A site that combines helix faces, β-strands and a short loop asks a binder to do several kinds of chemistry at once: cover hydrophobic side chains, satisfy polar groups and accommodate nearby charges. That was the problem posed here by prefoldin subunit beta from Pyrobaculum neutrophilum, and the binder was a 125-residue nanobody. All structures and changes in binding came from a computational model, and none were measured.

Target sequence: MAQIPPSLQDLVNRFNQAQAQLQSVLLRKQQYEAELKEVEKALAEIEKLPQDAKIYKSVGNFLIPQTKDAALQELKERKELLELHAKTLTRQESMLREQIDKLRDEINKELGKLRGGAQEAAKGGS

Starting nanobody: EVQLVESGGGVVQPGGSLRLSCAASGFTLSNYRMYWYRQAAGIERELIASINRGGHTYYVDSVKGRFTISRDNSENTMYLQMNSLRAEDTGLYYCAKLPELLGLITAREIGGGYWGQGTLVTVSS

Computed backbone of the complex, before any changes:
């Protein structure tokens, strides 16, 4: 009957937590990238319109008239914000992947200590 | 497939009334904000009214108090009751399901919009 050392159990728990965090970051990153794609589509379509095009902004139950220039400016600001969020999440993803790799290496070292201990106990021959 | 079919247009004297219908197929009308637009000769389509998912209505000033949007979810149909009609109400009336590109709406060239063929309203003495 083998017992799992508390230090190995802690490493495995932290590994699982980091993997769950990575999945959350990847999901949020996908959501921001999808919205960025929609903003880029909206920019392309609005830029095609005549300067005096009638555009409305939906605010709650109301539709508020908006100029082409104001709509484009708002979309460009939204795009910049989304790009910043996606860049931040890409950095978080890289940090989590590195953390997961380090935890995996530490788990393997702890497993090696358990195997090495068993090998030393059996090393009566030769 | 998504389809919108307008009906109920006709010739009416000033001060008269008409009720337009917009029959929808291929989607559940009450899940979307729906719009009425009109187009006078030589002018681009202009928004006149909308109804959102919750049934709240919006009207431009020129029709407010005279026009009423409603819907019958069991028939998947939207209506525009037009009262106190004026000569300037003459035009081709469209219902529409339009994409909201991050809350922005236009009658022109945003992909994913659906329009009916229109129904003609003529107000003349």
């Amino acid at each position: 009957m083998a017992q799992i050392p508390p230090s190995l159990q802690d490493l495995v728990n932290r590994f699982n937590q980091a993997q769950a965090q990575l999945q959350s970051v990847l999901l949020r990153k996908q959501q921001y990238e999808a919205e960025l794609k929609e903003v880029e589509k909206a920019l392309a379509e609005i830029e095609k319109l005549p300067q005096d095009a009638k555009i409305y902004k939906s605010v709650g139950n109301f539709l508020i008239p908006q100029t082409k220039d104001a709509a484009l400016q708002e979309l460009k600001e939204r795009k910049e914000l989304l790009e910043l969020h996606a860049k931040t999440l890409t950095r978080q993803e890289s940090m989590l992947r590195e953390q997961i790799d380090k935890l995996r290496d530490e788990i393997n070292k702890e497993l090696g200590k358990l195997r090495g201990g068993a090998q030393e106990a059996a090393k009566g021959g030769s | 497939e998504v389809q919108l079919v307008e009906s109920g247009g006709g010739v009416v004297q000033p001060g008269g009334s008409l009720r337009l219908s917009c029959a929808a197929s291929g989607f559940t009308l009450s899940n979307y904000r729906m719009y009425w637009y009109r187009q006078a000769a030589g002018i681009e389509r202009e928004l006149i009214a909308s109804i959102n998912r919750g049934g709240h209505t919006y009207y431009v000033d020129s029709v407010k108090g005279r026009f009423t949007i409603s819907r019958d979810n069991s028939e998947n149909t939207m209506y525009l009751q037009m009262n106190s009609l004026r000569a300037e109400d003459t035009g081709l009336y469209y219902c529409a399901k339009l994409p909201e590109l991050l809350g922005l709406i236009t009658a022109r060239e945003i992909g994913g919009g659906y329009w009916g063929q229109g129904t003609l309203v003529t107000v003349s003495s």

Numbering runs sequentially along each chain and follows no antibody scheme. In the starting model, the binder's CDR3 lay against a target strand, with G103 and I105 making backbone hydrogen bonds to target S58 and Y56, while CDR2 met target N61 and L63. Each step edited the incumbent, meaning the best binder so far.

Step 1 was L104I+R108G, and the modelled complex appeared less stable than the starting one. Binder L104 had sat between strand and helix, against target I55, K57, A71 and L75, while binder R108 had rested on target P50. The variant could not be placed reliably. Isoleucine branches closer to the backbone than leucine and glycine removes a side chain altogether, so either edit might have unsettled CDR3. The starting design stayed the incumbent.

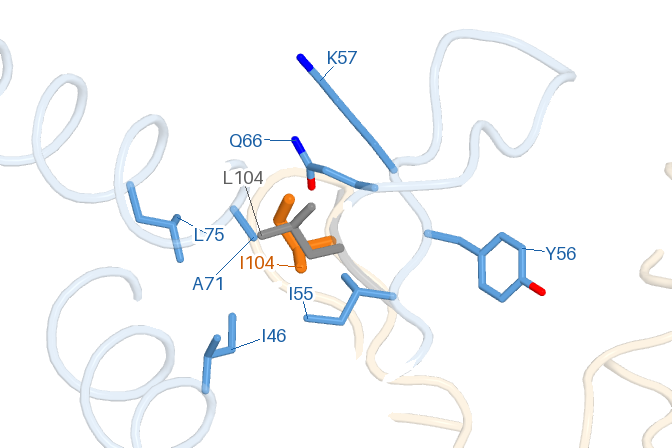
The L104I edit among target residues including I55, K57, A71 and L75, with the old side chain gray, the new one orange and the target's residues blue. Dashes in these pictures mark polar contacts in a single prediction; a bond that most other predictions lack is treated as absent in the text.

In step 2, the binder bearing N52Y+I105Y was predicted to stick worse than the incumbent. N52 in CDR2 had donated or accepted a hydrogen bond with target N61, and I105 in CDR3 had paired with the backbone of target Y56. No dependable pose emerged. Two large rings may have been hard to fit, but their effects could not be separated, and neither was kept.

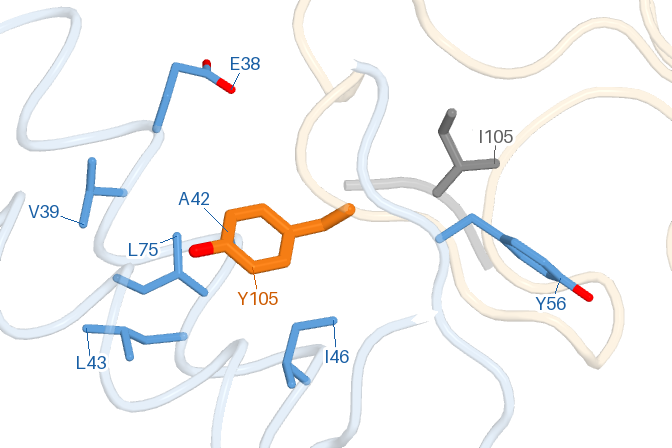
I105Y, with the variant laid onto the earlier design's pose, near target V39, A42, I46 and Y56.

Step 3 tried H56G+I110G, and the computed grip on the target was tighter than before. Binder H56 in CDR2 had leaned on target N61, which the glycine only grazed. Binder I110 had just brushed target E45, and G110 made no lasting contact. The contacts did not explain the gain, though glycine may have let one of the loops relax. This variant became the incumbent.

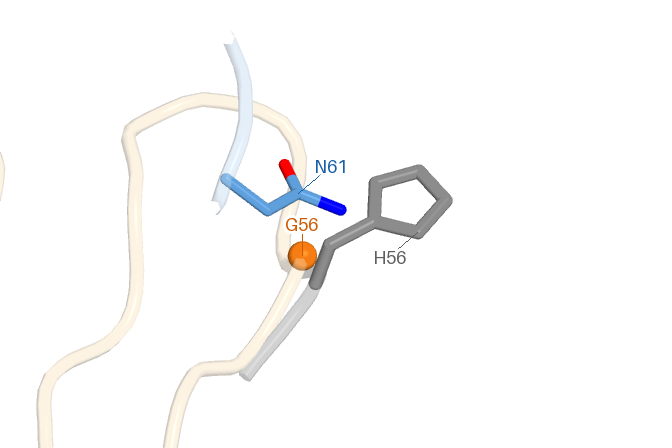
The H56G edit beside target N61.

When S50L+L102V+L104Y went into the binder in step 4, predicted affinity fell. Binder position 50 stayed at the margin of the interface. In CDR3, V102 kept the contacts with target E38 and V39 and added A42. Y104 retained the leucine's partners, reached target I46 and A71, and hydrogen-bonded to target E74.

Elsewhere, however, binder R33 lost its hydrogen bond to the backbone of target G60, and binder Y35 and L47 left target L63 as binder I105 moved onto it. One reading is that the bulky tyrosine won local contacts at the expense of the overall fit, although three simultaneous edits left the cause open. All three were dropped.

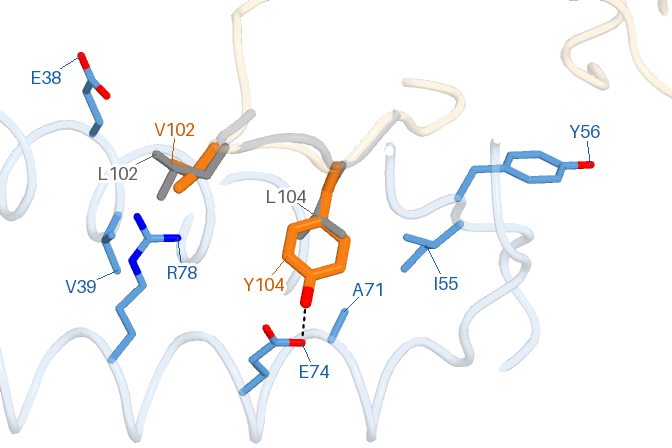
L104Y and L102V with target residues including E38, V39, I55, A71 and E74.

Carrying Y58V+I105L in step 5, the modelled complex appeared far less stable than the incumbent. Y58 in CDR2 had covered target F62 and L63 and hydrogen-bonded to the L63 backbone. Binder I105 had lain against target S58 while pairing with target Y56. The variant had no trustworthy pose. Valine lacks tyrosine's ring and hydroxyl, and leucine lacks the β-branch that favors an extended backbone, so both edits were plausible culprits.

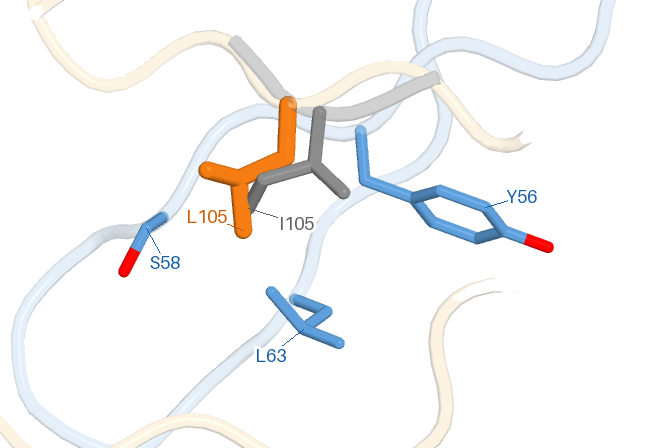
I105L alongside target Y56, S58 and L63.

Step 6 tested Y58A alone, and this binder was expected to stick worse than the incumbent. The alanine still touched target F62 and L63, along with N61, but the hydrogen bond from position 58 was gone. The neighborhood rearranged: binder Y59 formed backbone hydrogen bonds with target N61 and L63, and binder V60 met L63. In exchange, binder R33, Y35 and N52 lost their contacts with target G60, L63 and N61, respectively. The new backbone pairing apparently did not make up for the tyrosine and the arrangement it supported, so Y58 stayed.

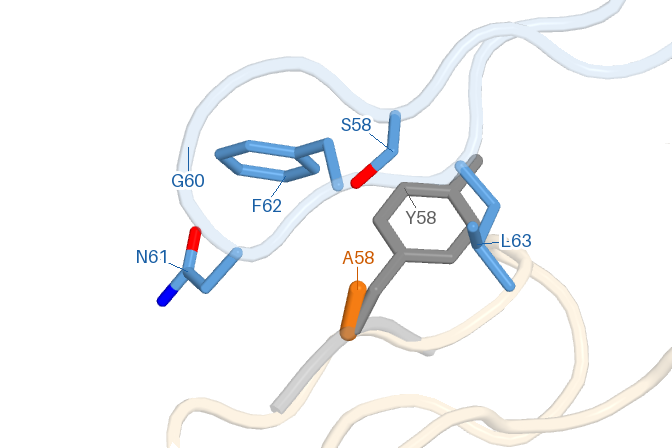
Y58A, with the old binder laid onto the new pose, near target G60, N61, F62 and L63.

In step 7, the Y58A+T106L variant's predicted grip was looser than the incumbent's. The region around binder position 58 gained and lost the same contacts as in step 6. In CDR3, T106 had touched target L49 and I55, whereas the leucine touched only L49. Since Y58A had already lost on its own, this result said little about the leucine. The pair was discarded.

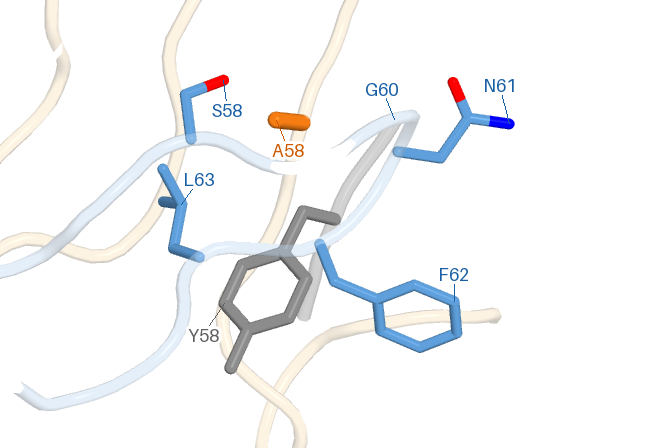
Y58A next to target S58, G60, N61, F62 and L63.

With Y58D+T106D in step 8, computed affinity fell steeply. Both binder positions had faced hydrophobic target residues, F62 and L63 for the first and L49 and I55 for the second. The model found no convincing placement for the variant. A carboxylate is costly to strip of water, and those side chains offered no compensating charge, which probably contributed to the loss.

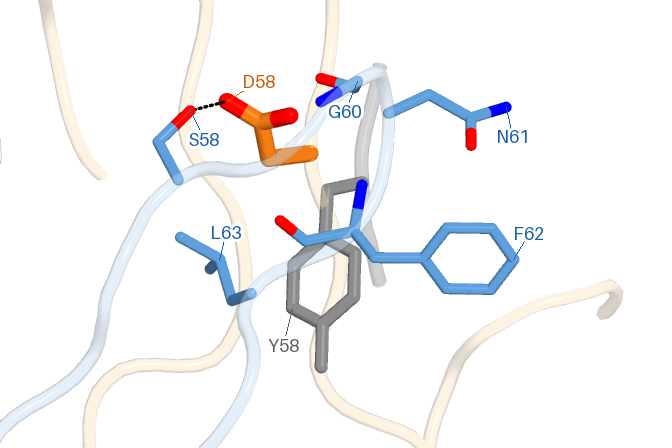
The Y58D edit with target N61, F62, L63 and their neighbors.

Step 9 introduced G56H+L101V+L104I, and the modelled complex appeared more stable than the incumbent. The restored binder H56 lay against target N61 and hydrogen-bonded to its backbone. Binder L101 had touched target A42 and E45, while V101 found a more uniformly hydrophobic patch in V39, A42 and L75. Binder I104 kept target K57 and L75 and traded I55 for A71 and E74.

The whole pose shifted as well. Binder L102 reached target E74 and L75, and binder R33 settled on target L63, while binder Y35 and L47 left L63 and binder Y58 left target F62. The two β-branched residues may have seated CDR3 better against the helices, but no single edit could be credited. L104I had been part of a losing pair in step 1, a reminder that a combination's result need not apply to each member. All three edits were carried forward, together with I110G.

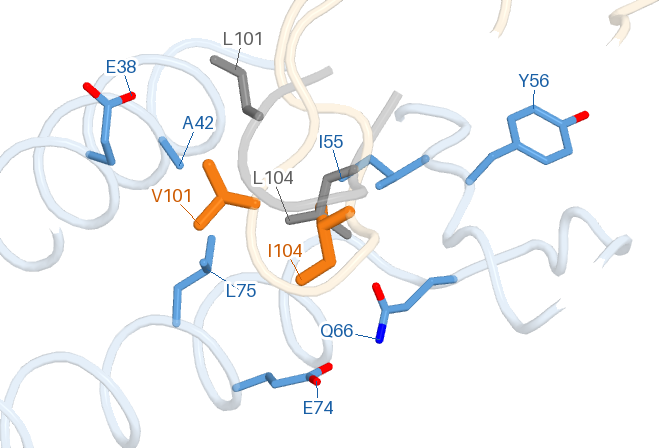
L104I and L101V among target residues including A42, I55, E74 and L75.

The binder bearing I105M+T106K in step 10 was predicted to stick far worse than the new incumbent. Binder I105 had paired with the backbone of target Y56 and lain against Y56 and K57, and binder T106 now faced target A42. No reliable pose was obtained. Both edits swapped a compact β-branched side chain for a long flexible one, and lysine added a charge beside a nonpolar residue, so either could have disturbed the strand pairing.

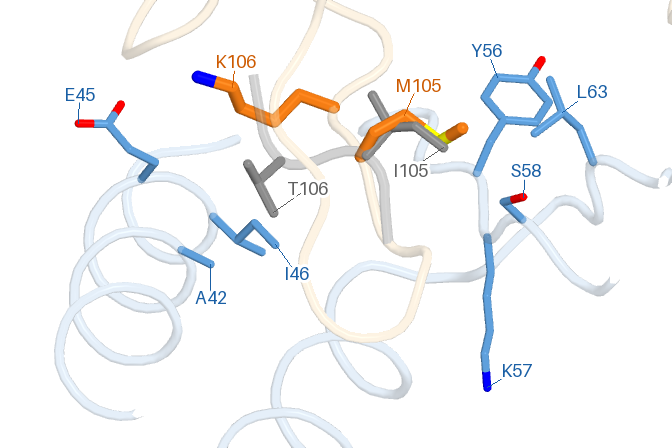
I105M and T106K with target residues including A42, E45, I46, Y56 and K57.

Step 11 was Y58I+I105N, and the computed grip was far looser than before. Binder I58 kept the tyrosine's contact with target L63 and added F62. Binder N105 preserved the backbone pairing with target Y56 and even made another hydrogen bond to that backbone, but the isoleucine's packing against target Y56 and K57 disappeared. This suggested that a hydrogen bond was a poor substitute for nonpolar cover here, although losing the ring at position 58 may also have mattered. The incumbent stood.

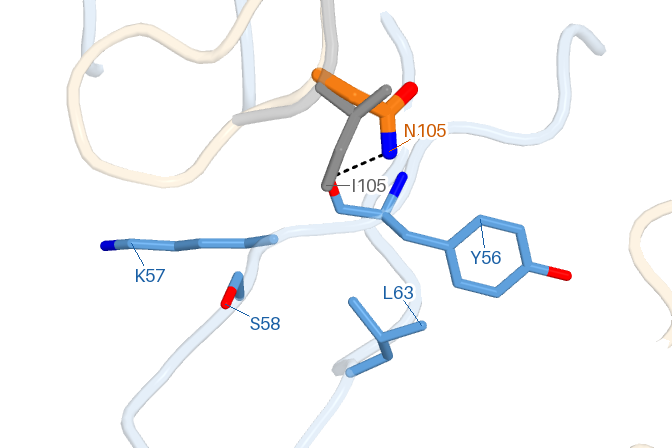
I105N beside target Y56, K57, S58 and L63.

When T106R went in by itself in step 12, predicted affinity dropped sharply. The threonine had touched target A42, whereas the arginine formed a salt bridge with target E45 and lay on I46. Binder A107 also gained packing and a backbone hydrogen bond with target K54. Meanwhile, binder I104 lost target K57 and E74, and binder I105 lost its packing on target Y56. Fitting a long charged residue here probably strained the neighboring part of CDR3, and a salt bridge often repays little more than the cost of desolvating it. The edit was rejected.

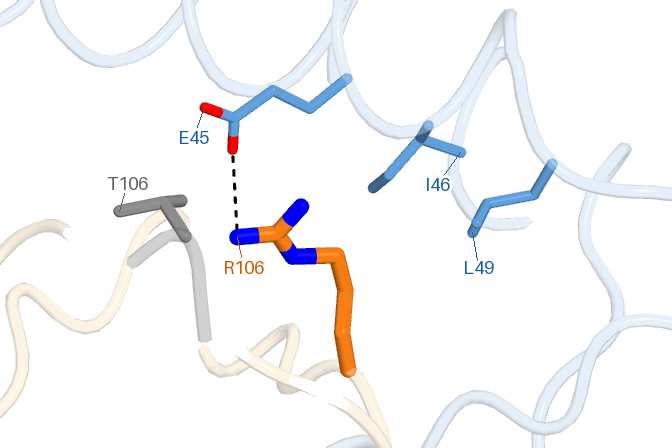
T106R, with the old binder laid onto the new pose, near target E45, I46 and L49.

With R33L+I105V in step 13, the modelled complex appeared much less stable than the incumbent. R33 in CDR1 had hydrogen-bonded to target S58 and rested on L63, and binder I105 had covered target Y56 and K57. The variant's position was too uncertain to read contacts from. Leucine cannot make arginine's side-chain hydrogen bonds, and valine keeps the β-branch but offers less surface than isoleucine. Which mattered more remained unresolved.

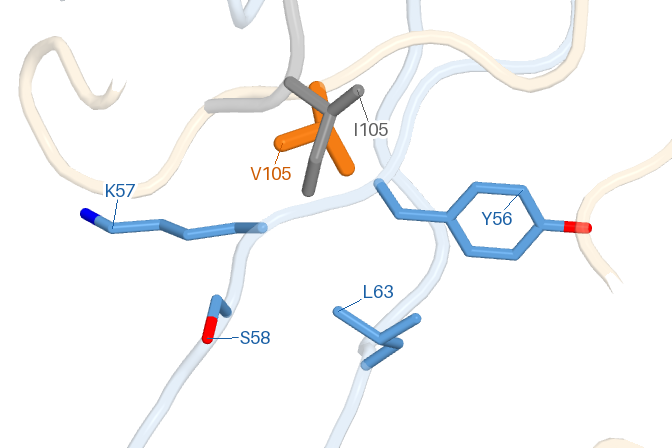
The I105V edit with target Y56, K57, S58 and L63.

In step 14, the binder bearing E100D was expected to stick far worse than the incumbent. E100 in CDR3 had only skimmed target S58, and the shorter aspartate held no consistent contact. Further along the loop, binder T106 moved from target A42 to L49, while binder I104 and I105 lost their packing on target K57 and Y56, respectively. So faint a direct contact hardly explained so large a loss, and the glutamate may instead have helped to shape the loop. It was retained.

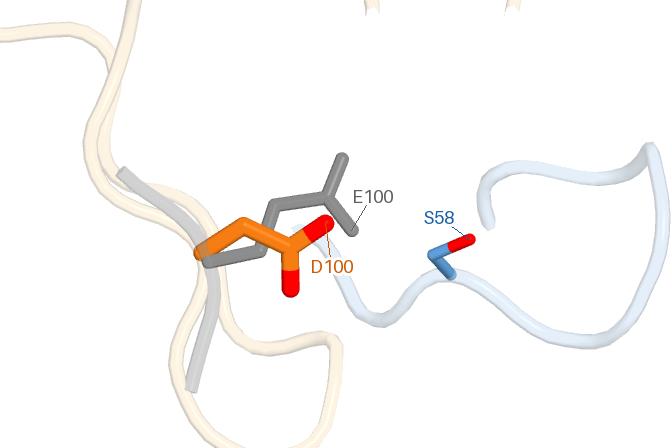
E100D next to target S58.

Step 15 tried G103Q, and the variant's predicted grip was much looser than before. Binder G103 had made a backbone hydrogen bond with target S58, and with glutamine there the model could not settle on a pose. Glycine fits tight spaces and adopts backbone angles that other residues find costly. Either property may have been needed for CDR3 to approach the strand, and G103 stayed.

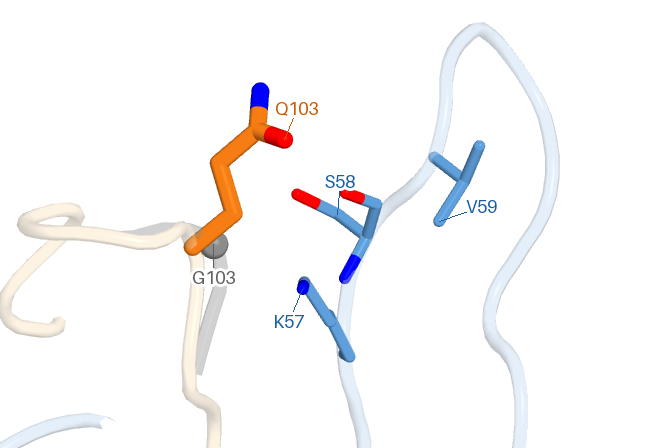
G103Q alongside target K57, S58 and V59.

Putting R33T+V101K+R108Y into the binder in step 16 lowered computed affinity greatly. Binder R33 had engaged target S58 and L63, and binder V101 had nestled among target V39, A42 and L75. Binder R108 had touched target L49 and hydrogen-bonded to the backbone of target K54. No credible pose remained. Lysine in a hydrophobic patch was an obvious suspect, but removing two interface arginines could also have been costly. None of the edits was kept.

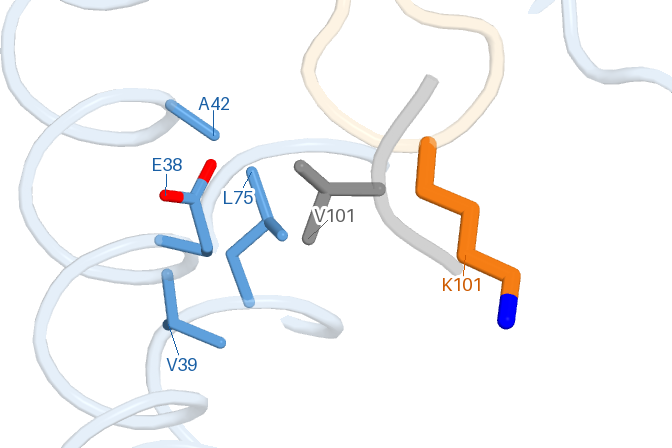
V101K, with the variant laid onto the earlier design's pose, near target E38, V39, A42 and L75.

Carrying T106L alone in step 17, the modelled complex appeared more stable than the incumbent. The leucine kept the threonine's contact with target A42 and extended to I46, plausibly giving that helix face better nonpolar cover without the charge that arginine had brought. Binder I105 gained target L63, and binder R108 formed a salt bridge with target E45. The hydrogen bond to target S58 passed from binder R33 to E100, and binder I104 lost target K57 and E74. Unlike in step 7, the leucine came with Y58 intact and after the pose had shifted. It was carried forward.

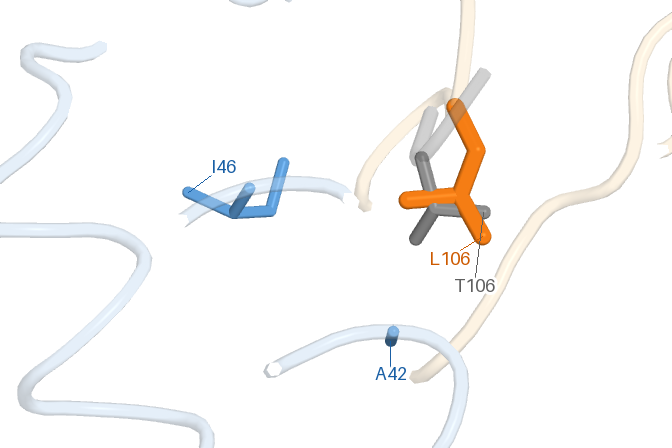
T106L beside target A42 and I46.

The step 17 variant was the best design overall. It differed from the start by L101V+L104I+T106L+I110G, was predicted to bind far better, and had a confidently modelled interface.

Final nanobody: EVQLVESGGGVVQPGGSLRLSCAASGFTLSNYRMYWYRQAAGIERELIASINRGGHTYYVDSVKGRFTISRDNSENTMYLQMNSLRAEDTGLYYCAKLPEVLGIILAREGGGGYWGQGTLVTVSS

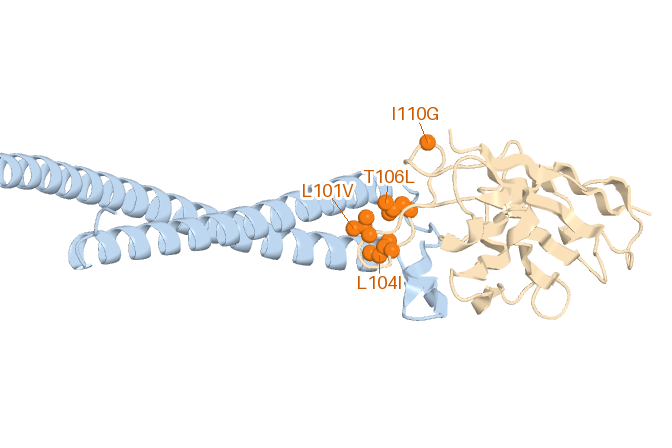
The whole final complex, with the target pale blue, the binder pale orange and the side chains that differ from the start shown as orange spheres.

Overall, the predictions favored a CDR3 that paired its backbone with the target strand while laying aliphatic side chains on the helices. Binder G103 and I105 supplied the pairing with target S58 and Y56. Glycine was preferred at 103, and every variant that replaced I105 lost, though always alongside another edit. Binder V101, L102, I104 and L106 covered the surface formed by target V39, A42, I46, A71 and L75, with the clearest single-edit support going to leucine at 106.

Around that core, the models favored tyrosine at binder position 58 against target L63, and glutamate over aspartate at 100. The best design also kept polar N52 and H56 facing target N61, R33 on target L63, and R108 beside target E45, though near the like charge of target K48. The changes to avoid, by these predictions, were a charge at binder position 106 and possibly 101, a bulky side chain at 103, loss of the ring at 58, and edits that bought new polar contacts by giving up packing along the strand.